Student: The target is a GGDEF domain-containing protein from Megasphaera elsdenii: MGRRSGCLQIISSELKGSSAQNDPLTGLLGIRLFFRKALMVARRENPKGRLSLYCPTYFNLTNFRLYNSLHGLAAGDHCLKYIASVLQQSFPDALISHLSADGFAVLAMKKDLFQTIEVVCSRVNAYINNSNIVLKAGVCLVEEDDIYIVRHTFDMAKIACDT

The starting minibinder is: SRRIPLGFDANGLVPEVAVNGELVPLPDEIVKLKAAIADADDDDDDKKKSKKLRKKQRKALKKFIKALQ

A model of the two together, with the target as the first chain:
Amino acid sequence: MGRRSGCLQIISSELKGSSAQNDPLTGLLGIRLFFRKALMVARRENPKGRLSLYCPTYFNLTNFRLYNSLHGLAAGDHCLKYIASVLQQSFPDALISHLSADGFAVLAMKKDLFQTIEVVCSRVNAYINNSNIVLKAGVCLVEEDDIYIVRHTFDMAKIACDT
Amino acid sequence: SRRIPLGFDANGLVPEVAVNGELVPLPDEIVKLKAAIADADDDDDDKKKSKKLRKKQRKALKKFIKALQ
């Protein structure tokens, strides 16, 4: 029996525990709805040879428990809502999800992606203003059409985020 | 591999990438371009330069990914 990677196990567990709905805190897609919609995009774009125009992206707020300890749970919720709003402003045409307490997924287009990620992280980190609590990101960069698995590419992005 | 996991931290693009469970440094060209892009982004008159540098970095990443195959 092969051991599942930590990222695959985390995503699988969350899928089992949720329904196809939006995240009530942030209004972003819930995990099941996000991956359902991501699969629909992959099925639409793959026959056109356009799947490689997309880049699975993951954001994680390090030490979110410390933030809550310092500022309280209500402030923590406001921080997550702020991150969600920055993501929506920065990725107006992307699928965006709040996957877990401190993790967000984005199915983004490659165009200007690195610059957009830098802007998102800079804005959120300035809001938090604590060098021990930072928003980090990971991407799975694909340079040729890869008709393979959307979930695996988000696992790679999450691993790169070093959560 | 045709896929590469890239990280971003408080300092921007992380200069290492995990390949088959091992950390491999990004080529110096990509890292040098990161610094040049940061300098160009600080100067409004250098918007065209920043765009050109980002295009060059994307090309270098494509070459690096291809070489890993």

All structures, and all gains or losses in binding, are computed rather than measured.

Does changing the binder's Pro5 to Val, Phe8 to Leu and Ala10 to Gly improve binding?

Tutor: No; predicted binding is about the same, so the starting design remains our reference. Val5 keeps proline's contact with target Met156. Leu8 loses the target's Val139, while Gly10 gains a backbone hydrogen bond to its Asn125. Opposing effects may cancel.

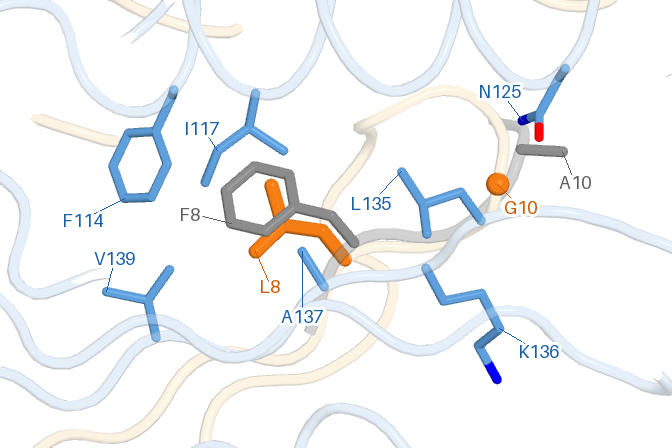
Phe8 to Leu and Ala10 to Gly, with old side chains gray, new ones orange, and target residues, including Phe114 and Asn125, blue. Throughout, dashed lines are the polar contacts of just the one model drawn; a bond that most other predictions lack is treated as absent in the text.

Student: If the reference acquires Ile4 to Trp, Pro5 to Ile and Asp9 to Tyr, which way does binding move?

Tutor: Sharply downward, most likely. All three lie in the binder's first strand, where Ile4 pairs with the backbone of target Leu141. Added bulk may disrupt that pairing, but the variant has no reliable placement to inspect.

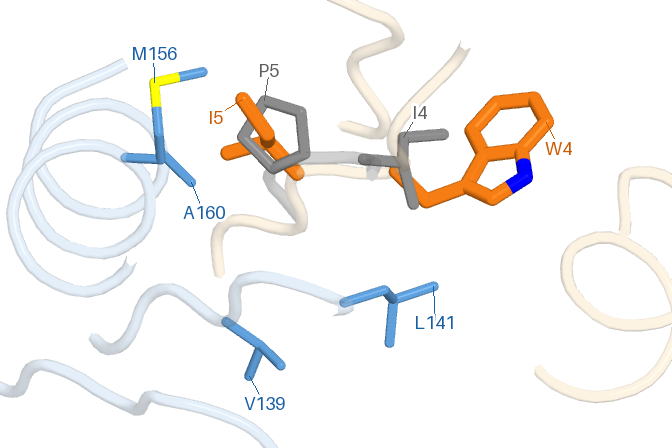
Ile4 to Trp and Pro5 to Ile, with target Leu141 and Met156.

Student: Is a variant with Pro5 to Val, Leu6 to Val and Val31 to Ile better, worse or the same?

Tutor: Better, by prediction, and it becomes the reference. The binder shifts, and Val5 touches target Cys140 and Ala160 as well as Met156. Val6 gives up leucine's packing but keeps the backbone bond to target Val139, while Ile31, in the first helix, makes no lasting contact. Valine suits strands and may favor pairing, though no single substitution can take the credit.

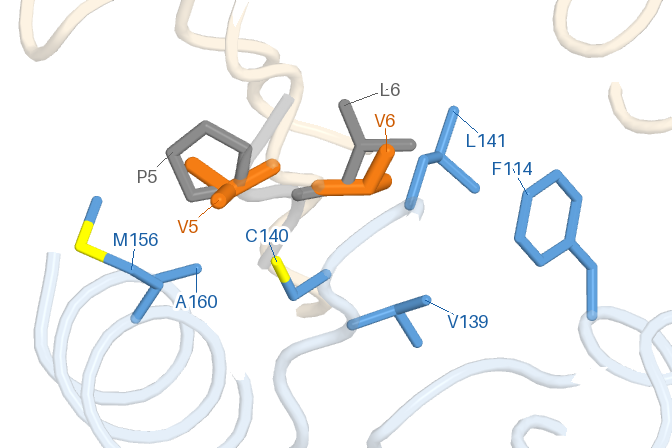
Leu6 to Val and Pro5 to Val, with target Val139, Cys140, Met156 and Ala160.

Student: Which direction does affinity move with Val5 to Lys, Val6 to His and Asn11 to His?

Tutor: Far downward in the prediction, with no dependable bound structure. Both strand valines give way to polar side chains, and lysine probably suits the target's nonpolar Met156 and Ala160 poorly.

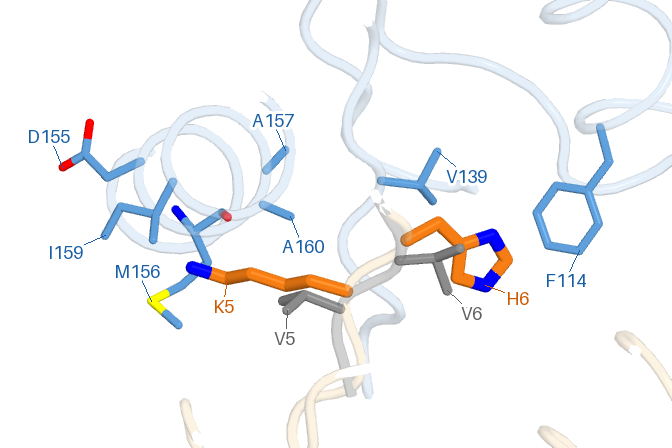
Val5 to Lys and Val6 to His, overlaid on the reference pose beside target Val139 and Met156.

Student: Does Gly12 to Tyr improve binding?

Tutor: No, it is a predicted regression. This loop glycine only grazes target Glu118 and Cys121, and tyrosine finds no stable partner. The contacts explain little; perhaps the loop needs glycine's flexibility.

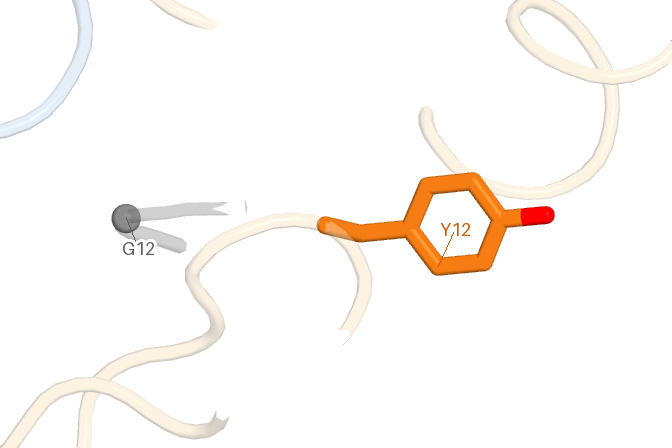
Gly12 to Tyr, with the reference binder overlaid on the variant's pose.

Student: Suppose the reference acquires Arg58 to Gln. Where does binding go?

Tutor: Downward, most likely. Arg58, in the binder's second helix, lies against target Phe114 and Gln115 and forms a salt bridge with Glu118. Glutamine keeps the packing and hydrogen-bonds to the latter two, so the missing charge is the likely cost.

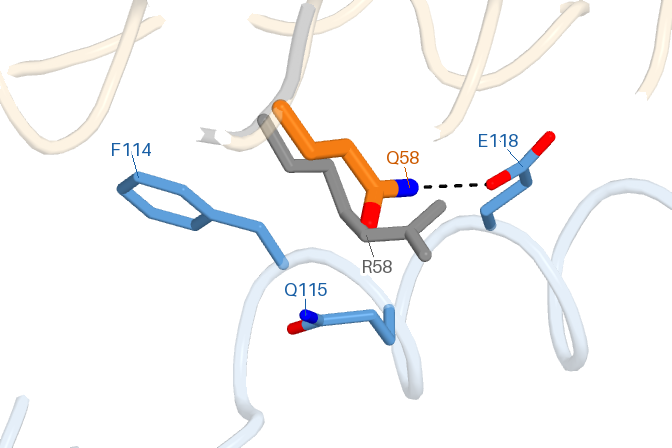
Arg58 to Gln, with target Phe114, Gln115 and Glu118.

Student: Is Arg54 to Gln better, worse or the same?

Tutor: About the same, as modelled, so Arg54 stays. This helix residue also bridges to target Glu118, which glutamine hardly reaches. The binder's Arg58 now packs against that glutamate and may cover the loss.

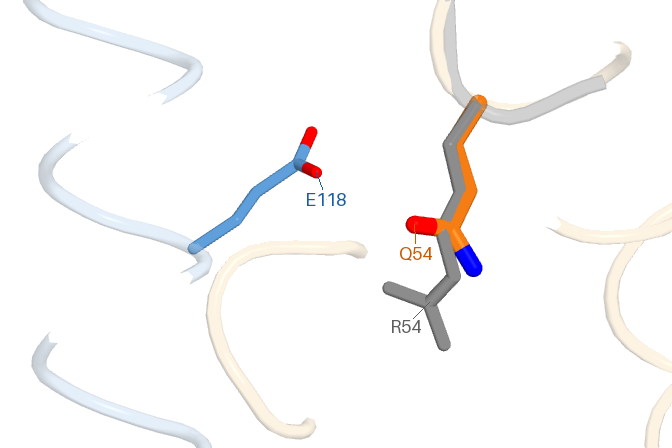
Arg54 to Gln, with target Glu118.

Student: Which way does affinity move with Gly12 to Leu, Arg58 to Met and Ile65 to Arg?

Tutor: Steeply downward, by prediction, and the binder cannot be placed with confidence. It loses the loop glycine and a charge facing target Glu118, and a hydrophobic neighbor of target Phe114 becomes charged. Any of these could contribute.

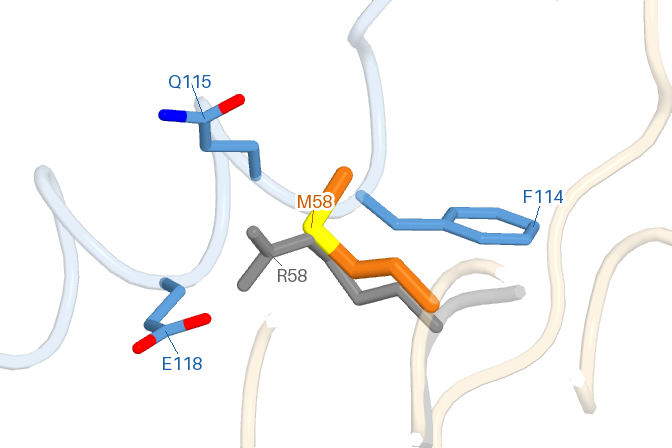
Arg58 to Met, overlaid on the reference pose beside target Phe114, Gln115 and Glu118.

Student: Is combining Ile4 to Phe, Glu16 to Leu and Ile65 to Ser an improvement?

Tutor: No, a large computed regression, with no trustworthy pose. In the reference, Ile4 rests on target Leu141 and Ile65 on target Phe114, while Glu16, in the second strand, is peripheral. Disturbing those hydrophobic contacts is a plausible cause.

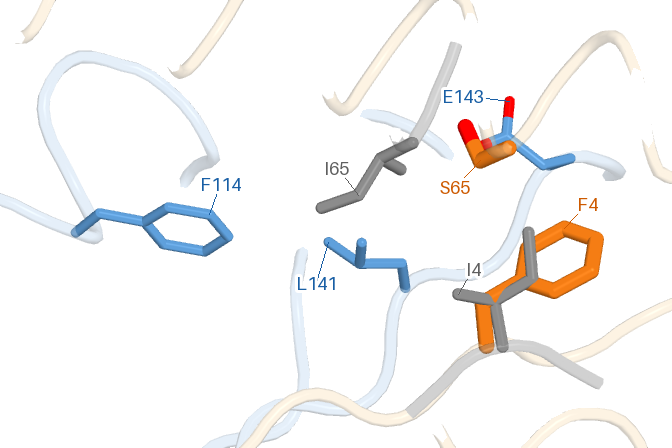
Ile4 to Phe and Ile65 to Ser, with target Phe114, Leu141 and Glu143.

Student: If the reference takes Arg3 to Asn, Phe8 to Trp and Arg54 to Glu, where does binding go?

Tutor: Far downward, most likely. The salt bridges from Arg3 to target Asp146 and from Arg54 to target Glu118 disappear. The binder sits differently, with Trp8 meeting the target's Met156 and Ala160 instead of its Phe114 and Ile117. The larger ring may not fit the original site, though the charge changes could matter too.

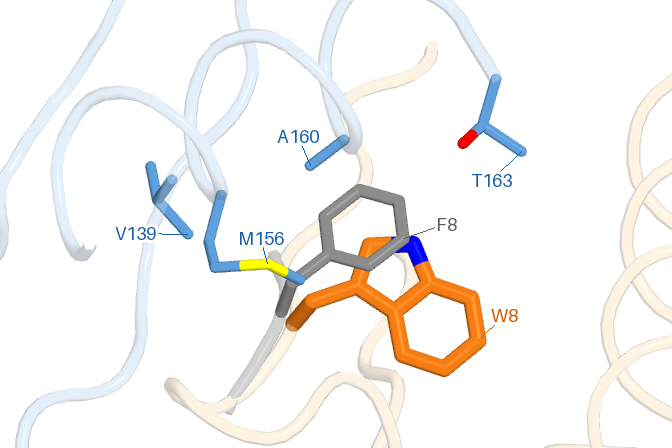
Phe8 to Trp, with the reference binder overlaid on the variant's pose near target Met156 and Ala160.

Student: How does a variant with Phe8 to Ile, Asp9 to Gln and Arg58 to Asn compare?

Tutor: It is predicted to be far worse. Ile8 loses packing with target Ala137 and Val139, and Asn58 offers only a hydrogen bond to target Glu118 in place of arginine's salt bridge and packing. Gln9's contact with target Lys136 apparently cannot compensate.

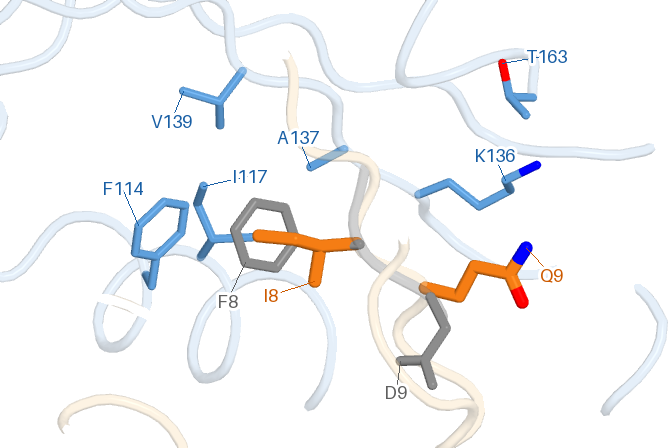
Phe8 to Ile and Asp9 to Gln, with target Phe114, Ile117 and Lys136.

Student: Which direction does affinity move with Phe8 to Tyr, Asn11 to Lys and Arg58 to Lys?

Tutor: Sharply downward, as computed, leaving the bound arrangement uncertain. Tyrosine may push a hydroxyl into the target's nonpolar patch around Ile117, and Lys58 may not reproduce arginine's contacts despite its charge. Neither effect is separable from the loop substitution.

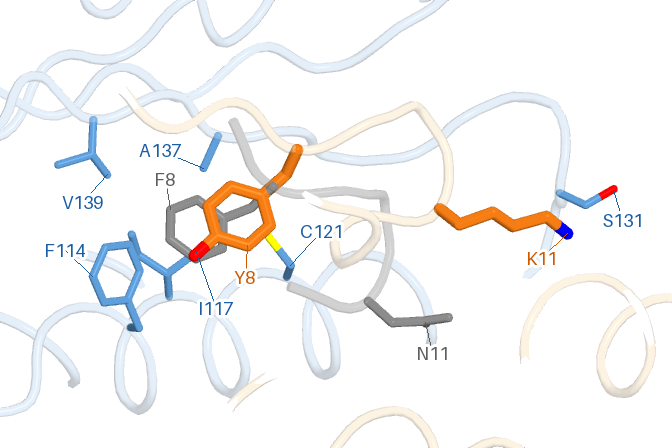
Phe8 to Tyr and Asn11 to Lys, with target Phe114, Ile117 and Ser131.

Student: Does Arg3 to Tyr improve binding?

Tutor: No, predicted binding falls. This loop position trades its salt bridge with target Asp146 for packing against target Cys140, Ile149, His152 and Thr153. The charge pair seems worth more than the added surface.

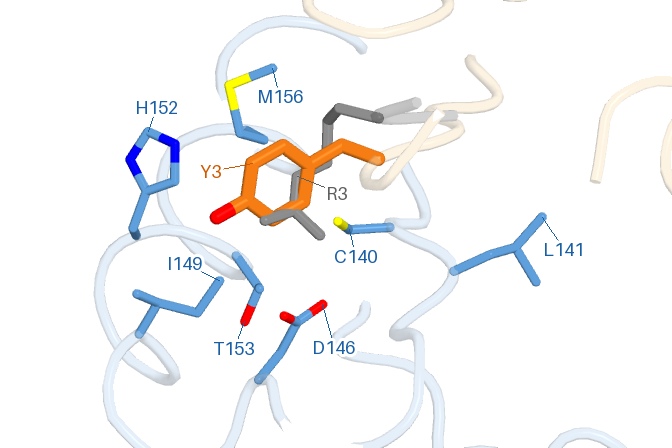
Arg3 to Tyr, with target Asp146, Ile149, His152 and Thr153.

Student: If the reference acquires Ala10 to Gly, which way does binding move?

Tutor: Upward, most likely, and this variant becomes the reference. Ala10 has a backbone hydrogen bond to target Asn125 and packs against target Val134; glycine only brushes both. Those contacts don't explain the gain, but a freer loop may let the strand settle, since the binder's Val6 now reaches target Phe114.

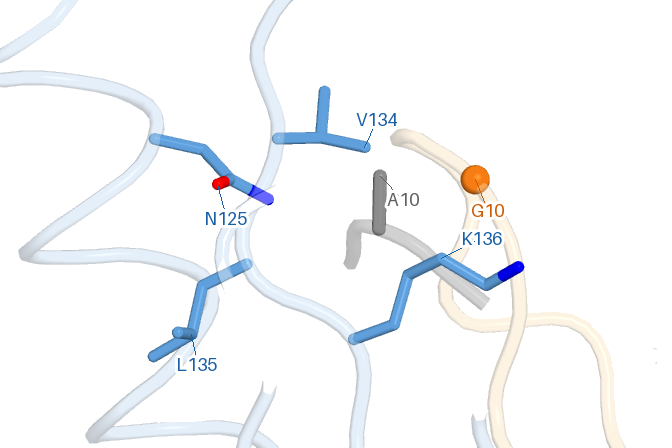
Ala10 to Gly, with target Asn125, Val134 and Lys136.

Student: Is a variant with Gly7 to Ala, Phe8 to Leu and Ala35 to Glu better, worse or the same?

Tutor: Worse, by prediction. Ala7 gains packing with target Ala160, Leu8 still meets target Phe114 and Ile117, and helix position 35 stays out of steady contact. Nothing there clearly accounts for the decline.

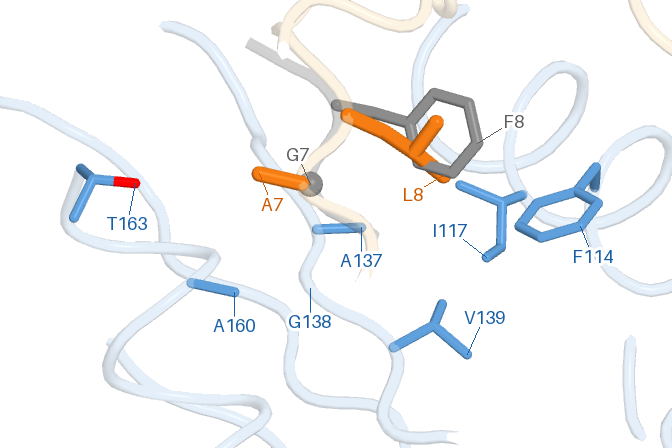
Phe8 to Leu and Gly7 to Ala, with target Phe114, Ile117 and Ala160.

Student: Which direction does affinity move with Phe8 to Leu alone?

Tutor: Downward, as modelled. Leucine retains the contacts with target Phe114 and Ile117 and the backbone bond to target Ala137, so the flat aromatic ring probably just fits better. The substitutions accompanying leucine in the first variant may have masked this cost.

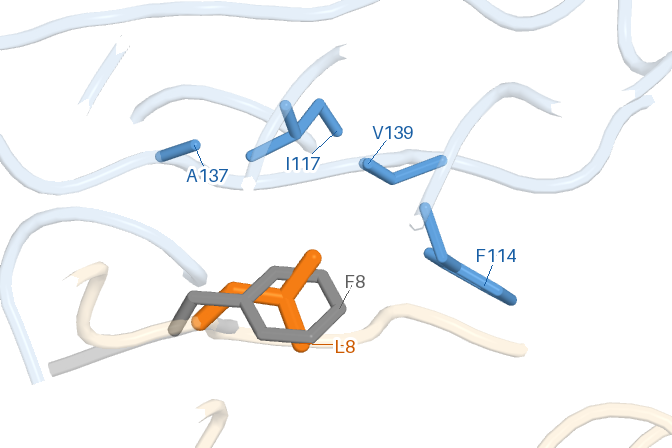
Phe8 to Leu, with target Phe114, Ile117, Ala137 and Val139.

Student: Which design is best overall?

Tutor: The one carrying Pro5 to Val, Leu6 to Val, Ala10 to Gly and Val31 to Ile, predicted to bind far better than the start: SRRIVVGFDGNGLVPEVAVNGELVPLPDEIIKLKAAIADADDDDDDKKKSKKLRKKQRKALKKFIKALQ

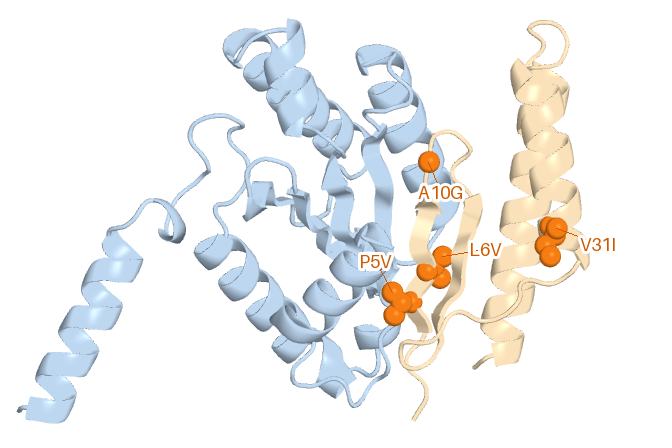
The final complex, with the target pale blue, the binder pale orange and side chains differing from the start as orange spheres.

Student: What does this target want from a binder?

Tutor: The predictions favor a strand whose positions 4, 6 and 8 pair with the backbone of target Leu141, Val139 and Ala137. Its side chains are nonpolar: isoleucine at 4, valines at 5 and 6, and phenylalanine at 8, followed by loop glycines at 10 and 12. From the binder's helix, Leu61, Lys62 and Ile65 cover target Phe114. Arginine is favored at 3, facing target Asp146, and at 58, facing target Glu118, whereas Arg54 can give way to glutamine.

They disfavor removing the charge at 3 or 58, replacing Phe8 or enlarging Gly12. Bulky or polar residues at 4 to 6 and polar ones at 65 also look risky, though that evidence comes only from combined substitutions.